User: The target is a thiolase from Pseudomonadota, and the starting design is a 65-residue minibinder.

Target: MSTYLPTQLPGPQPDLDDQPFWDFCKARELRIQACADCGKLRHPPMPACPACRSMRTTWRAVPGTGTVFSFTVCHYPAHASLKDVVPYNVSVVLLDGTDDIRIVSNVIDAEPDEIAIGMRVALAWDEVADGQVLPRFRRAP

Starting design: GIYEVPIFPNYYRYVTFREVGDDLYIVKAPEPVPVDPDYPIEIHLEDRVYRVVYDENGNPVARRI

Computed backbone of the complex, before any changes:
């Protein structure tokens, strides 16, 4: 299975707050942190609810579809392994089923000039180094 | 406004920009933002496109194109 970006790039480094997010990704489930007291969704994961300050947390499954909220086209090879893959995109996806949850990812099946803000996208799971699984996106109708 | 813009592929972190006029000025960055006119970084926000360039003082700035 090929990855979108070279395997020499470091993957995410999970911490205590976001480890459950990445564990769900390994199971190919996209779950967003929710306050167990007031239901407020938040991303990235953090200890306290921004609305009510509760430390109680749960993980809500979301549809895995969304829209491109913004994107950056990088012609600059920020890592030596990227020399032959530029230009690449880094895209912020606004997740369906949420009011305002955005995740940083890539649209893996589009040239830079094929990406547009508002474009529909859907999950495409990408297994990278050390068995980590990343939520990437592909174009959707 | 304030915009959080991902530029780096191997970091799930943002460069924070403040919009002033037609430009985005860096407020916070996890690493130095690279500037190379031959290999630009192009930022697409709302209905605007920006390119990262050096300003008069040699600091990276995103200028609307």
């Amino acid at each position: 299975m090929s990855t979108y970006l070279p395997t020499q790039l470091p993957g995410p480094q999970p911490d205590l707050d976001d480890q459950p997010f990445w564990d769900f990704c390994k199971a190919r489930e996209l779950r967003i942190q929710a306050c167990a007291d007031c239901g407020k969704l938040r991303h990235p994961p953090m200890p306290a609810c921004p609305a009510c300050r509760s430390m109680r947390t749960t993980w809500r499954a979301v549809p895995g579809t969304g829209t491109v909220f913004s994107f950056t086209v990088c012609h600059y090879p920020a890592h030596a392994s990227l020399k032959d893959v530029v230009p690449y995109n880094v895209s912020v996806v606004l997740l369906d089923g949420t009011d305002d949850i955005r995740i940083v990812s890539n649209v893996i099946d589009a040239e830079p000039d094929e990406i547009a803000i508002g474009m529909r996208v859907a999950l495409a799971w990408d297994e990278v180094a050390d068995g980590q699984v990343l939520p990437r996106f592909r174009r959707a109708p | 406004g304030i915009y959080e813009v991902p530029i780096f592929p191997n970091y799930y972190r943002y460069v924070t920009f403040r919009e002033v006029g037609d430009d985005l000025y860096i407020v916070k960055a996890p690493e130095p933002v690279p500037v190379d006119p031959d290999y630009p970084i192009e930022i697409h926000l709302e209905d605007r496109v920006y390119r990262v360039v050096y300003d008069e003082n040699g600091n990276p700035v995103a200028r609307r194109i």

How does the binder sit?

Advisor: Binder Pro40, Glu42 and His44 form backbone hydrogen bonds with target His75, Val73 and Phe71, pairing along a strand edge. Nearby, binder Pro34, Asp36 and Tyr39 gather around target Tyr76. In another loop, binder Pro6 rests on target Val90, Val92 and Val104, binder Pro9 and Asn10 meet target Leu9, and binder Tyr12 and Tyr14 touch target Val104. All structures and binding effects here are computed, not measured.

User: What does the first round, I7Y/P9W/P40L, do?

Advisor: Binder Ile7 only grazes the target, Pro9 contacts target Leu9 and Tyr88, and Pro40 lies against target His75. Computed binding goes down sharply. No reliable placement emerges, so new contacts are unknown, though the larger side chains may not fit. The starting design remains the reference, the best so far, on which swaps are made.

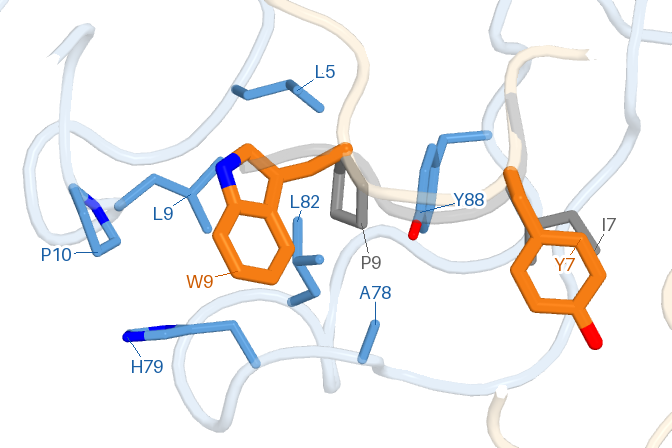
P9W and I7Y near target Leu9, Leu82 and Tyr88, with old side chains gray, new ones orange and target residues blue. Only one of the repeated predictions is pictured each time, with dashes for its possible hydrogen bonds; the text counts only contacts that most of the models share.

User: And Y39K/E42I/Y54R?

Advisor: Binder Tyr39 touches target His75 and Tyr76, Glu42 pairs with target Val73, and Tyr54 has no lasting contact. The calculation favors these swaps, and all three enter the reference. Contacts at these positions stay the same and do not explain the gain. Isoleucine's preference for strands might steady the pairing, but no swap is isolated.

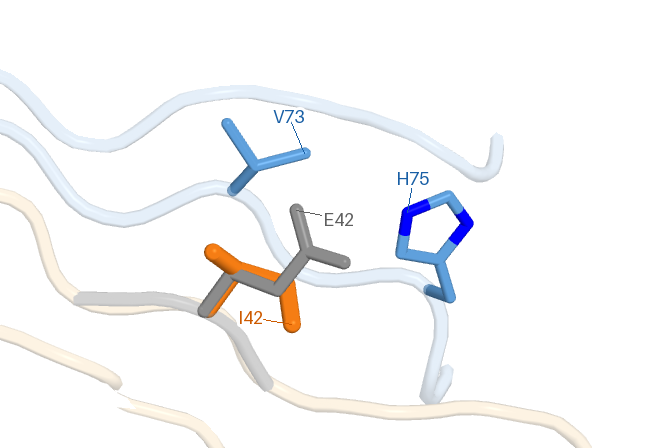
E42I beside target Val73 and His75.

User: What about F8R alone?

Advisor: Binder Phe8, in a loop, just brushes target Ala78 and Val90. Computed binding goes up, and Arg8 is carried forward. It settles against target Ala78, while binder Asn10 gains a hydrogen bond to the backbone of target Pro10. A long, flexible side chain with a polar tip may let the loop seat better than the ring does.

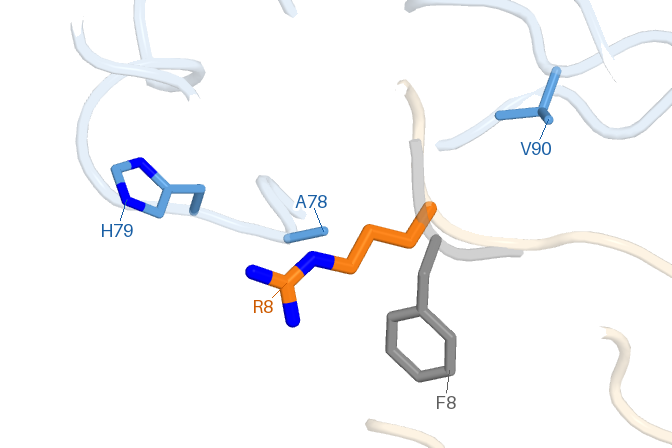
F8R with target Ala78, His79 and Val90.

User: How does R8F/N10F/I42T fare?

Advisor: Binder Arg8 touches target Ala78, and Ile42 pairs with target Val73. Binder Asn10 contacts target Leu9 and Leu134 and hydrogen-bonds to target Pro10 and Arg136. The predicted effect is strongly negative. Thr42 keeps the pairing, but Phe8 makes only glancing contact and Phe10 retains just target Leu9. A phenyl ring cannot replace the amide's hydrogen bonds, which probably contributes.

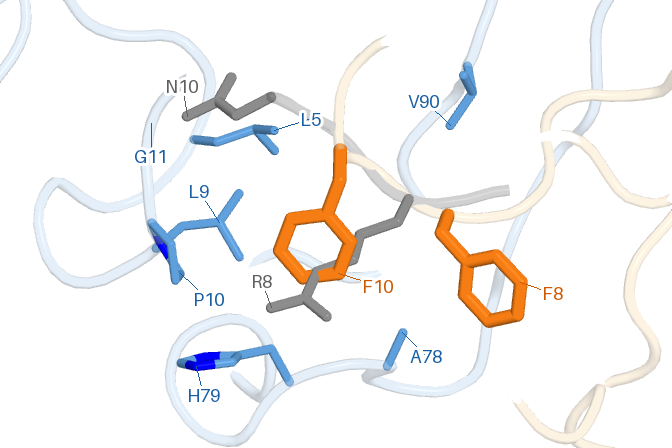
N10F and R8F near target Leu9, Pro10 and Ala78.

User: What happens with N10H/Y12D/P40T?

Advisor: Binder Asn10 bonds to target Pro10 and Arg136, Tyr12 lies against target Pro12, Trp22 and Val104, and Pro40 meets target His75. This set is expected to hurt considerably. His10 preserves the asparagine's contacts. Asp12 bonds to the backbone of target Val104 but leaves target Pro12 and Trp22, and Thr40 keeps only its backbone bond. Lost nonpolar contact is a plausible cause.

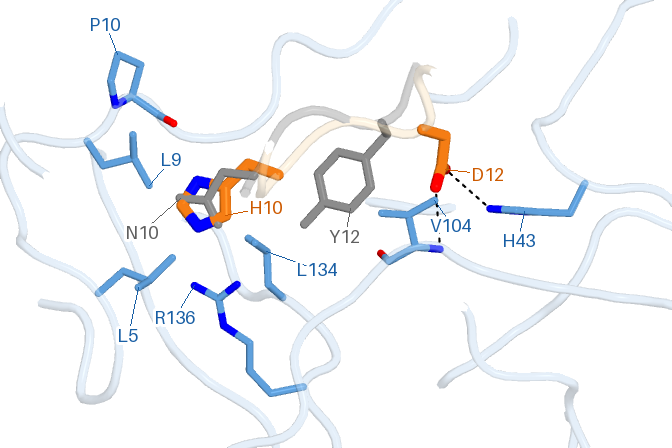
N10H and Y12D with target Pro10, Val104, Leu134 and Arg136.

User: And P6Y/R8L/P34W?

Advisor: Binder Pro6 covers the target's valine cluster and bonds through its backbone to target Thr72. Binder Arg8 and Pro34 touch target Ala78 and Tyr76, respectively. The calculation strongly disfavors the combination. The replacements keep those partners and binder Ile7 gains some, but binder Tyr12, Tyr14 and Asp36 lose target Pro12, Val104 and Tyr76, respectively. The larger rings may displace their neighbors.

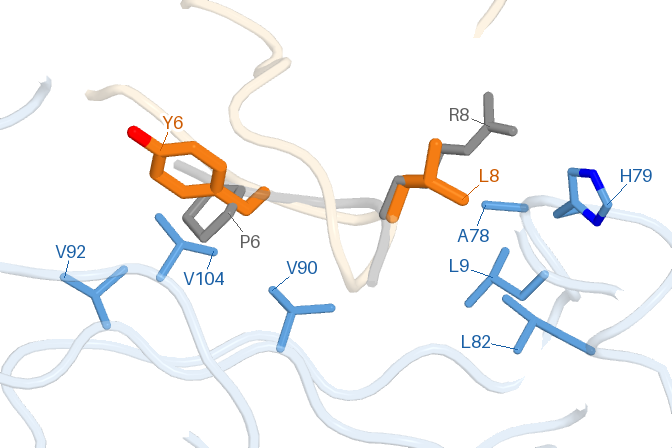
P6Y and R8L near target Ala78, Val90, Val92 and Val104.

User: What comes of G1R/I7A/N10Y/L45I?

Advisor: Binder Gly1 has no stable contact, Ile7 and Leu45 skim the target, and Asn10 bonds to target Pro10 and Arg136. Computed binding falls steeply. Tyr10 lies among target Leu5, Leu9 and Leu134 without those bonds, and Ala7 loses touch. Binder Pro6 also loses its bond to target Thr72, and binder Arg8 leaves target Ala78, suggesting that the whole loop sits less well.

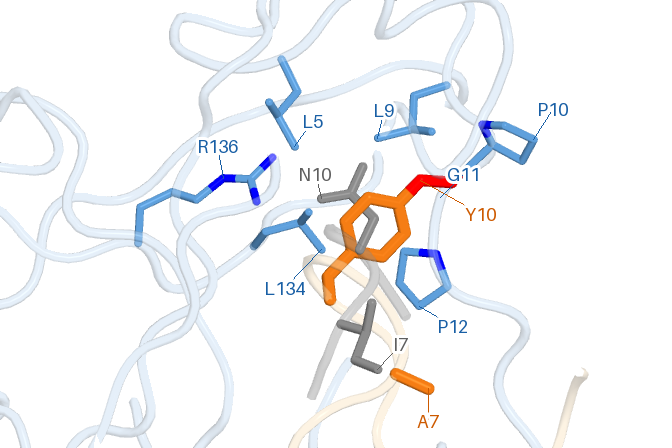
N10Y and I7A with target Leu5, Leu9, Leu134 and Arg136.

User: What does P40R do by itself?

Advisor: Binder Pro40 both rests against target His75 and shares a backbone hydrogen bond with it. The swap is expected to hurt badly. Arg40 keeps the bond but loses the close packing. Proline's ring probably supplies a snug fit while restraining the backbone just before the pairing strand.

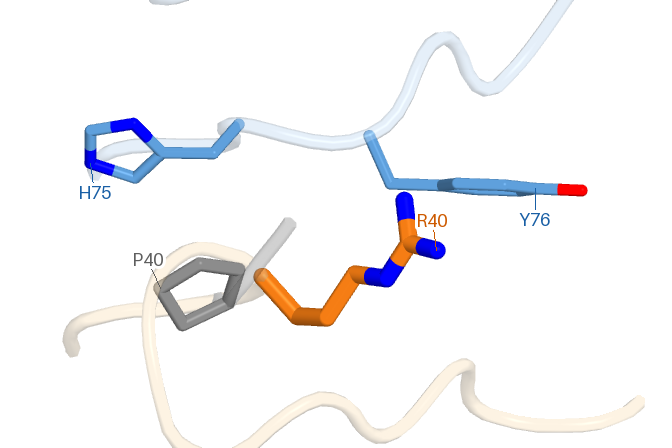
P40R beside target His75 and Tyr76.

User: How about N10Y/Y12L/I42Y?

Advisor: Binder Asn10 bonds to target Pro10 and Arg136, Tyr12 spans target Pro12, Trp22 and Val104, and Ile42 pairs with target Val73. The predicted effect is large and negative. Tyr10 retains only target Leu9, and Leu12 shifts to target Pro44. Tyr42 adds contact with target His75, apparently too little to offset the losses in the loop.

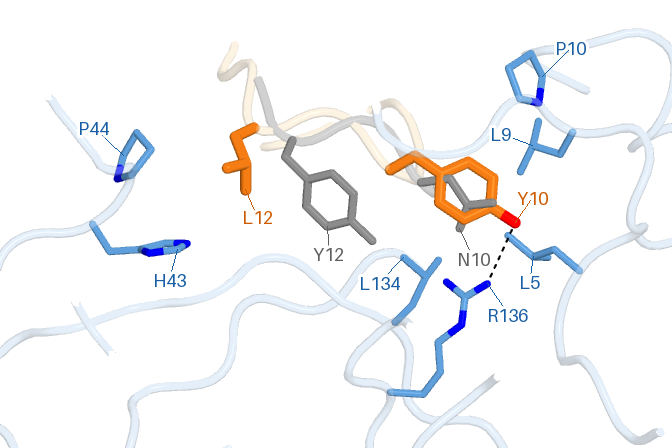
N10Y and Y12L near target Leu9, Pro44 and Arg136.

User: And D36M/K39M/I41M?

Advisor: Binder Asp36 and Lys39 touch target Tyr76, Lys39 also meets target His75, and Ile41 lightly brushes the target strand. Computed binding goes down a long way. Met36 and Met39 keep the same partners, and Met41 leans on target Cys74, so the contacts do not explain the drop. Removing two charges and a strand-favoring isoleucine might unsettle this segment.

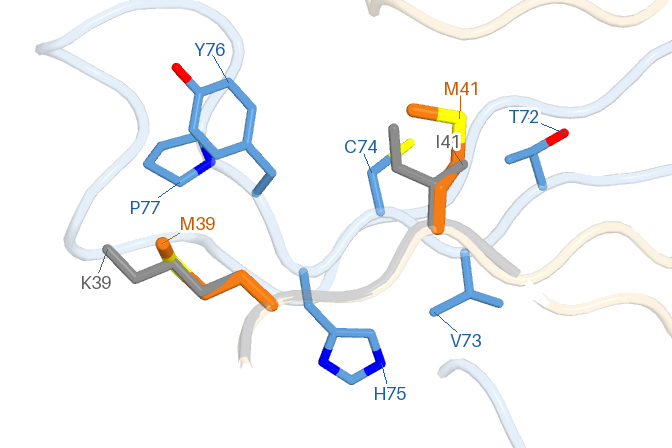
K39M and I41M with target Cys74, His75 and Tyr76.

User: What is predicted for R8K/N10Q/Y14W?

Advisor: Binder Arg8 meets target Ala78, Asn10 bonds to target Pro10 and Arg136, and Tyr14 touches target Val104. This round is heavily disfavored by the calculation. Lys8 keeps its partner, but Gln10 loses the hydrogen bonds, and binder Trp14 and Tyr12 both move to target Pro44. Glutamine's extra carbon may misplace the amide, although the tryptophan could also be shifting the loop.

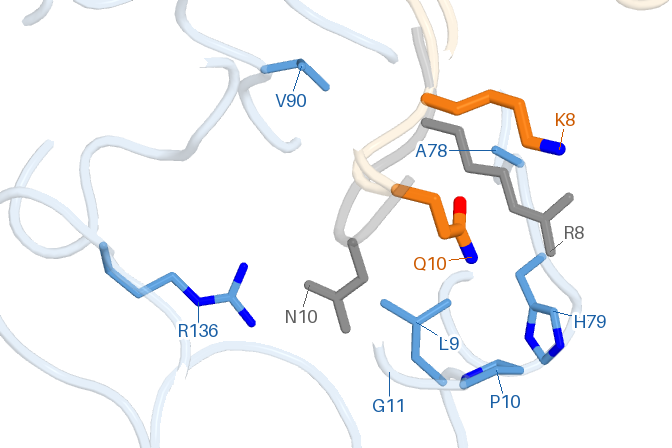
N10Q and R8K near target Pro10, Ala78 and Arg136.

User: What about P9V/I42L/L45F/E46Q?

Advisor: In the reference, binder Pro9 nestles among target Leu5, Leu9, Leu82, Tyr88 and Val90. Binder Ile42 pairs with target Val73, while Leu45 and Glu46 graze target Ile117. These swaps are expected to hurt greatly. Val9 holds only target Leu9 and Tyr88, Leu42 keeps the pairing, and Phe45 reaches target Phe69. Poorer filling of the hydrophobic pocket is a likely contributor.

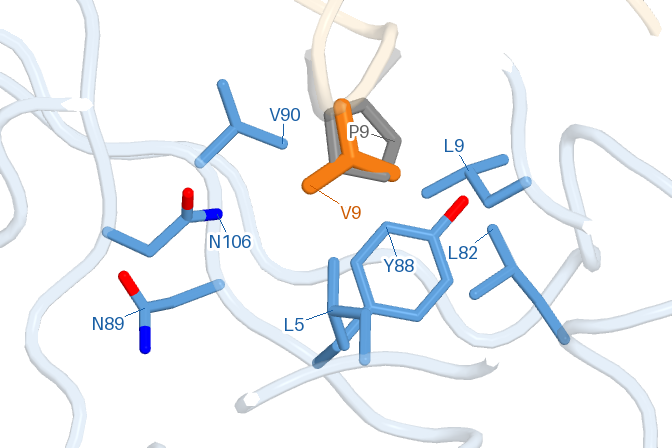
P9V among target Leu5, Leu9, Leu82, Tyr88 and Val90.

User: What does P6F do alone?

Advisor: Binder Pro6 sits on target Val90, Val92 and Val104. Computed binding is essentially unchanged, so the reference stays. Phe6 keeps those contacts and the backbone bond to target Thr72. Binder Ile7 gains contact with target Cys74 and a backbone bond to target Tyr88, while binder Tyr14 loses target Val104. The gains and loss may cancel.

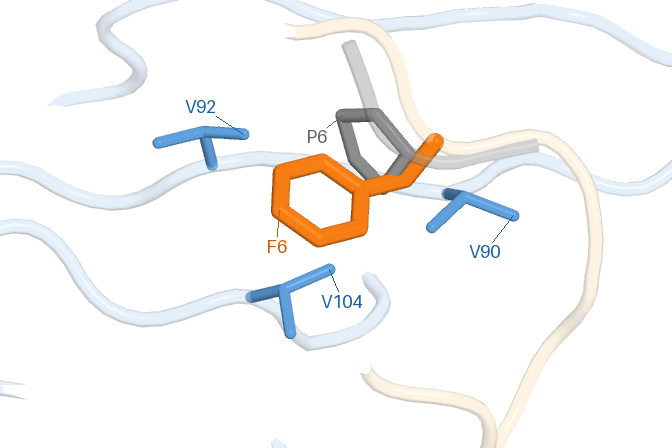
P6F against target Val90, Val92 and Val104.

User: And P6Y/R8F/E46G?

Advisor: Binder Pro6 covers the same valines, Arg8 touches target Ala78, and Glu46 skims target Ile117. The predicted effect is negative. Tyr6 behaves much like Phe6, but Phe8 makes only faint contact, and binder Asn10 loses its bond to target Pro10. That reverses the changes seen with F8R, making the loss of arginine a reasonable suspect.

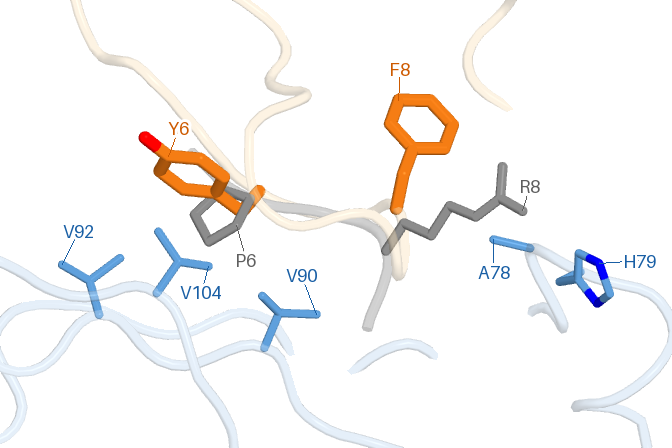
P6Y and R8F with target Ala78, Val90 and Val104.

User: How does Y14V/D36I/K39S turn out?

Advisor: Binder Tyr14 contacts target Val104, Asp36 meets target Tyr76, and Lys39 touches target His75 and Tyr76. Computed binding drops markedly. Ile36 and Ser39 keep their partners, but Val14 hardly reaches its own, and binder Tyr12 trades target Pro12 for target Asp18 and Pro44. Either that shift or the removal of the two charges could be responsible.

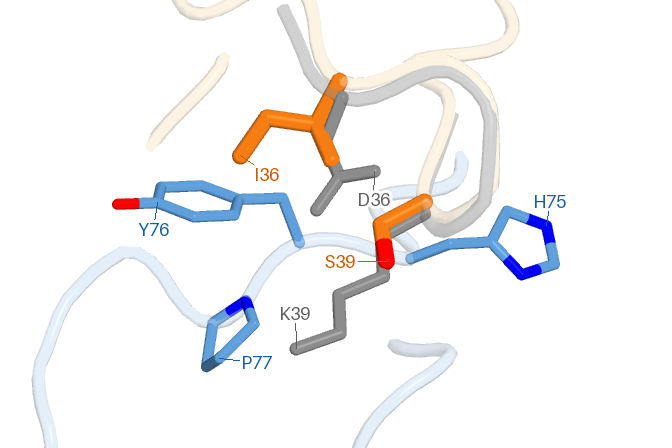
K39S and D36I beside target His75, Tyr76 and Pro77.

User: What happens with P6H/Y11H/P34D?

Advisor: Binder Pro6 lies on the valine cluster, Tyr11 grazes target Val104, and Pro34 touches target Tyr76. The calculation disfavors this by a wide margin. His11 and Asp34 keep their contacts, but His6 misses target Val92, and binder Tyr12 and Tyr14 lose target Pro12 and Val104, respectively. A polar ring probably suits the valines poorly, and losing Pro34 may loosen its loop.

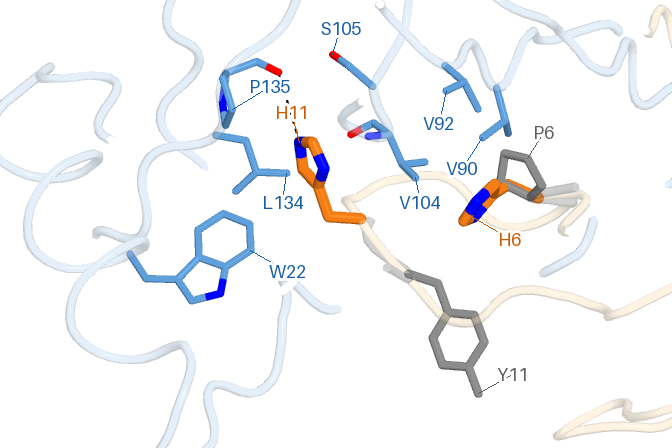
P6H and Y11H near target Trp22, Val90, Val92 and Val104.

User: And V49S?

Advisor: Binder Val49 lies in a strand with no persistent target contact. The predicted effect is neutral, and the reference is kept. Ser49 makes no steady contact either, consistent with a position outside the interface.

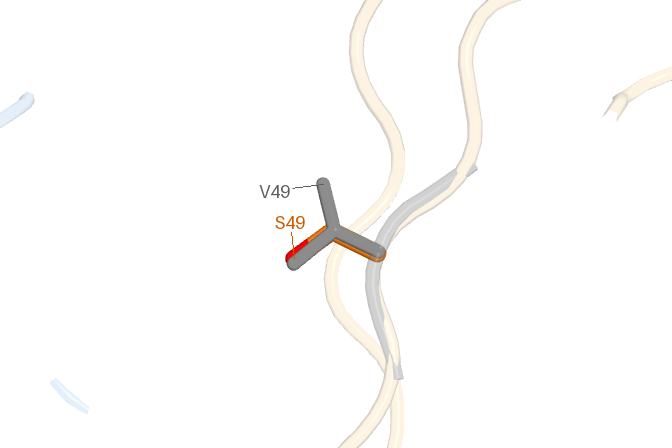
V49S, with no target residue close enough to be drawn.

User: What about P6F/Y14P/F17M/V49S?

Advisor: Binder Pro6 covers the valines, Tyr14 touches target Val104, and Phe17 and Val49 have no lasting contact. Computed binding goes up, and all four swaps join the reference. Phe6 holds the valines, binder Ile7 again engages target Cys74 and Tyr88, and binder Asn10 exchanges target Leu9 for target Gly11. Pro14, Met17 and Ser49 stay clear of the target.

Since P6F and V49S are each neutral alone, the gain seems to need Y14P, F17M or a combined effect. Perhaps Tyr14 becomes dispensable once Phe6 costs it its contact, and proline steadies the loop instead.

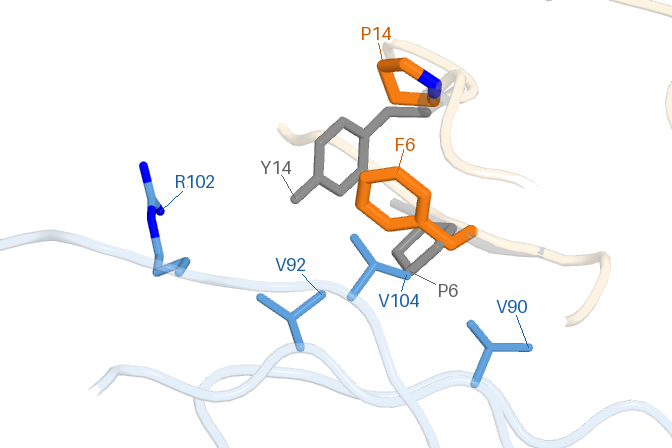
P6F and Y14P with target Val90, Val92, Arg102 and Val104.

User: Which design is best overall?

Advisor: That last reference, carrying P6F/F8R/Y14P/F17M/Y39K/E42I/V49S/Y54R. Its computed binding is far better than the starting design's, and its interface is modelled with confidence.

Final design: GIYEVFIRPNYYRPVTMREVGDDLYIVKAPEPVPVDPDKPIIIHLEDRSYRVVRDENGNPVARRI

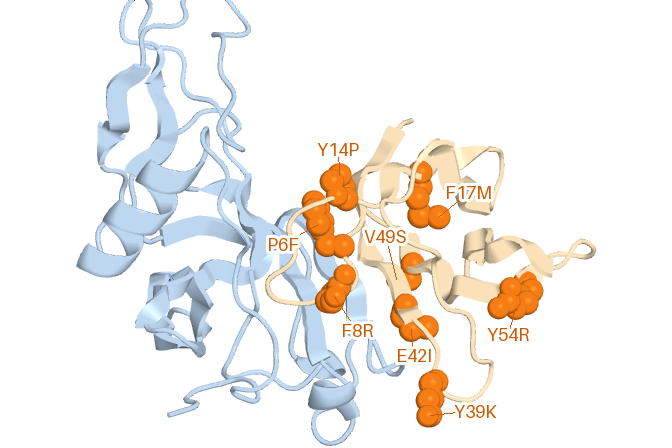
The whole final complex, with the target pale blue, the binder pale orange and side chains that differ from the start as orange spheres.

User: So what does this target want from a binder?

Advisor: The predictions favor two anchors. One is backbone pairing from binder positions 40, 42 and 44 to target His75, Val73 and Phe71. Proline at 40 has direct support from a single swap, while isoleucine at 42 is supported only as part of a group. Alongside, binder Pro34, Asp36 and Lys39 surround target Tyr76.

The other is the binder loop from 6 to 12. Here the predictions favor proline or phenylalanine at 6 over the target's valines, arginine at 8 by target Ala78, and proline at 9 in the hydrophobic pocket. They also favor asparagine at 10 for its bonds to target Pro10 and Arg136, and tyrosine at 12 across target Pro12, Trp22 and Val104.

They disfavor arginine at binder position 40 and phenylalanine at 8. Less certainly, because the swaps come in groups, they disfavor larger residues at 10, nonaromatic ones at 12, replacing Pro9, and removing the charges at 36 and 39.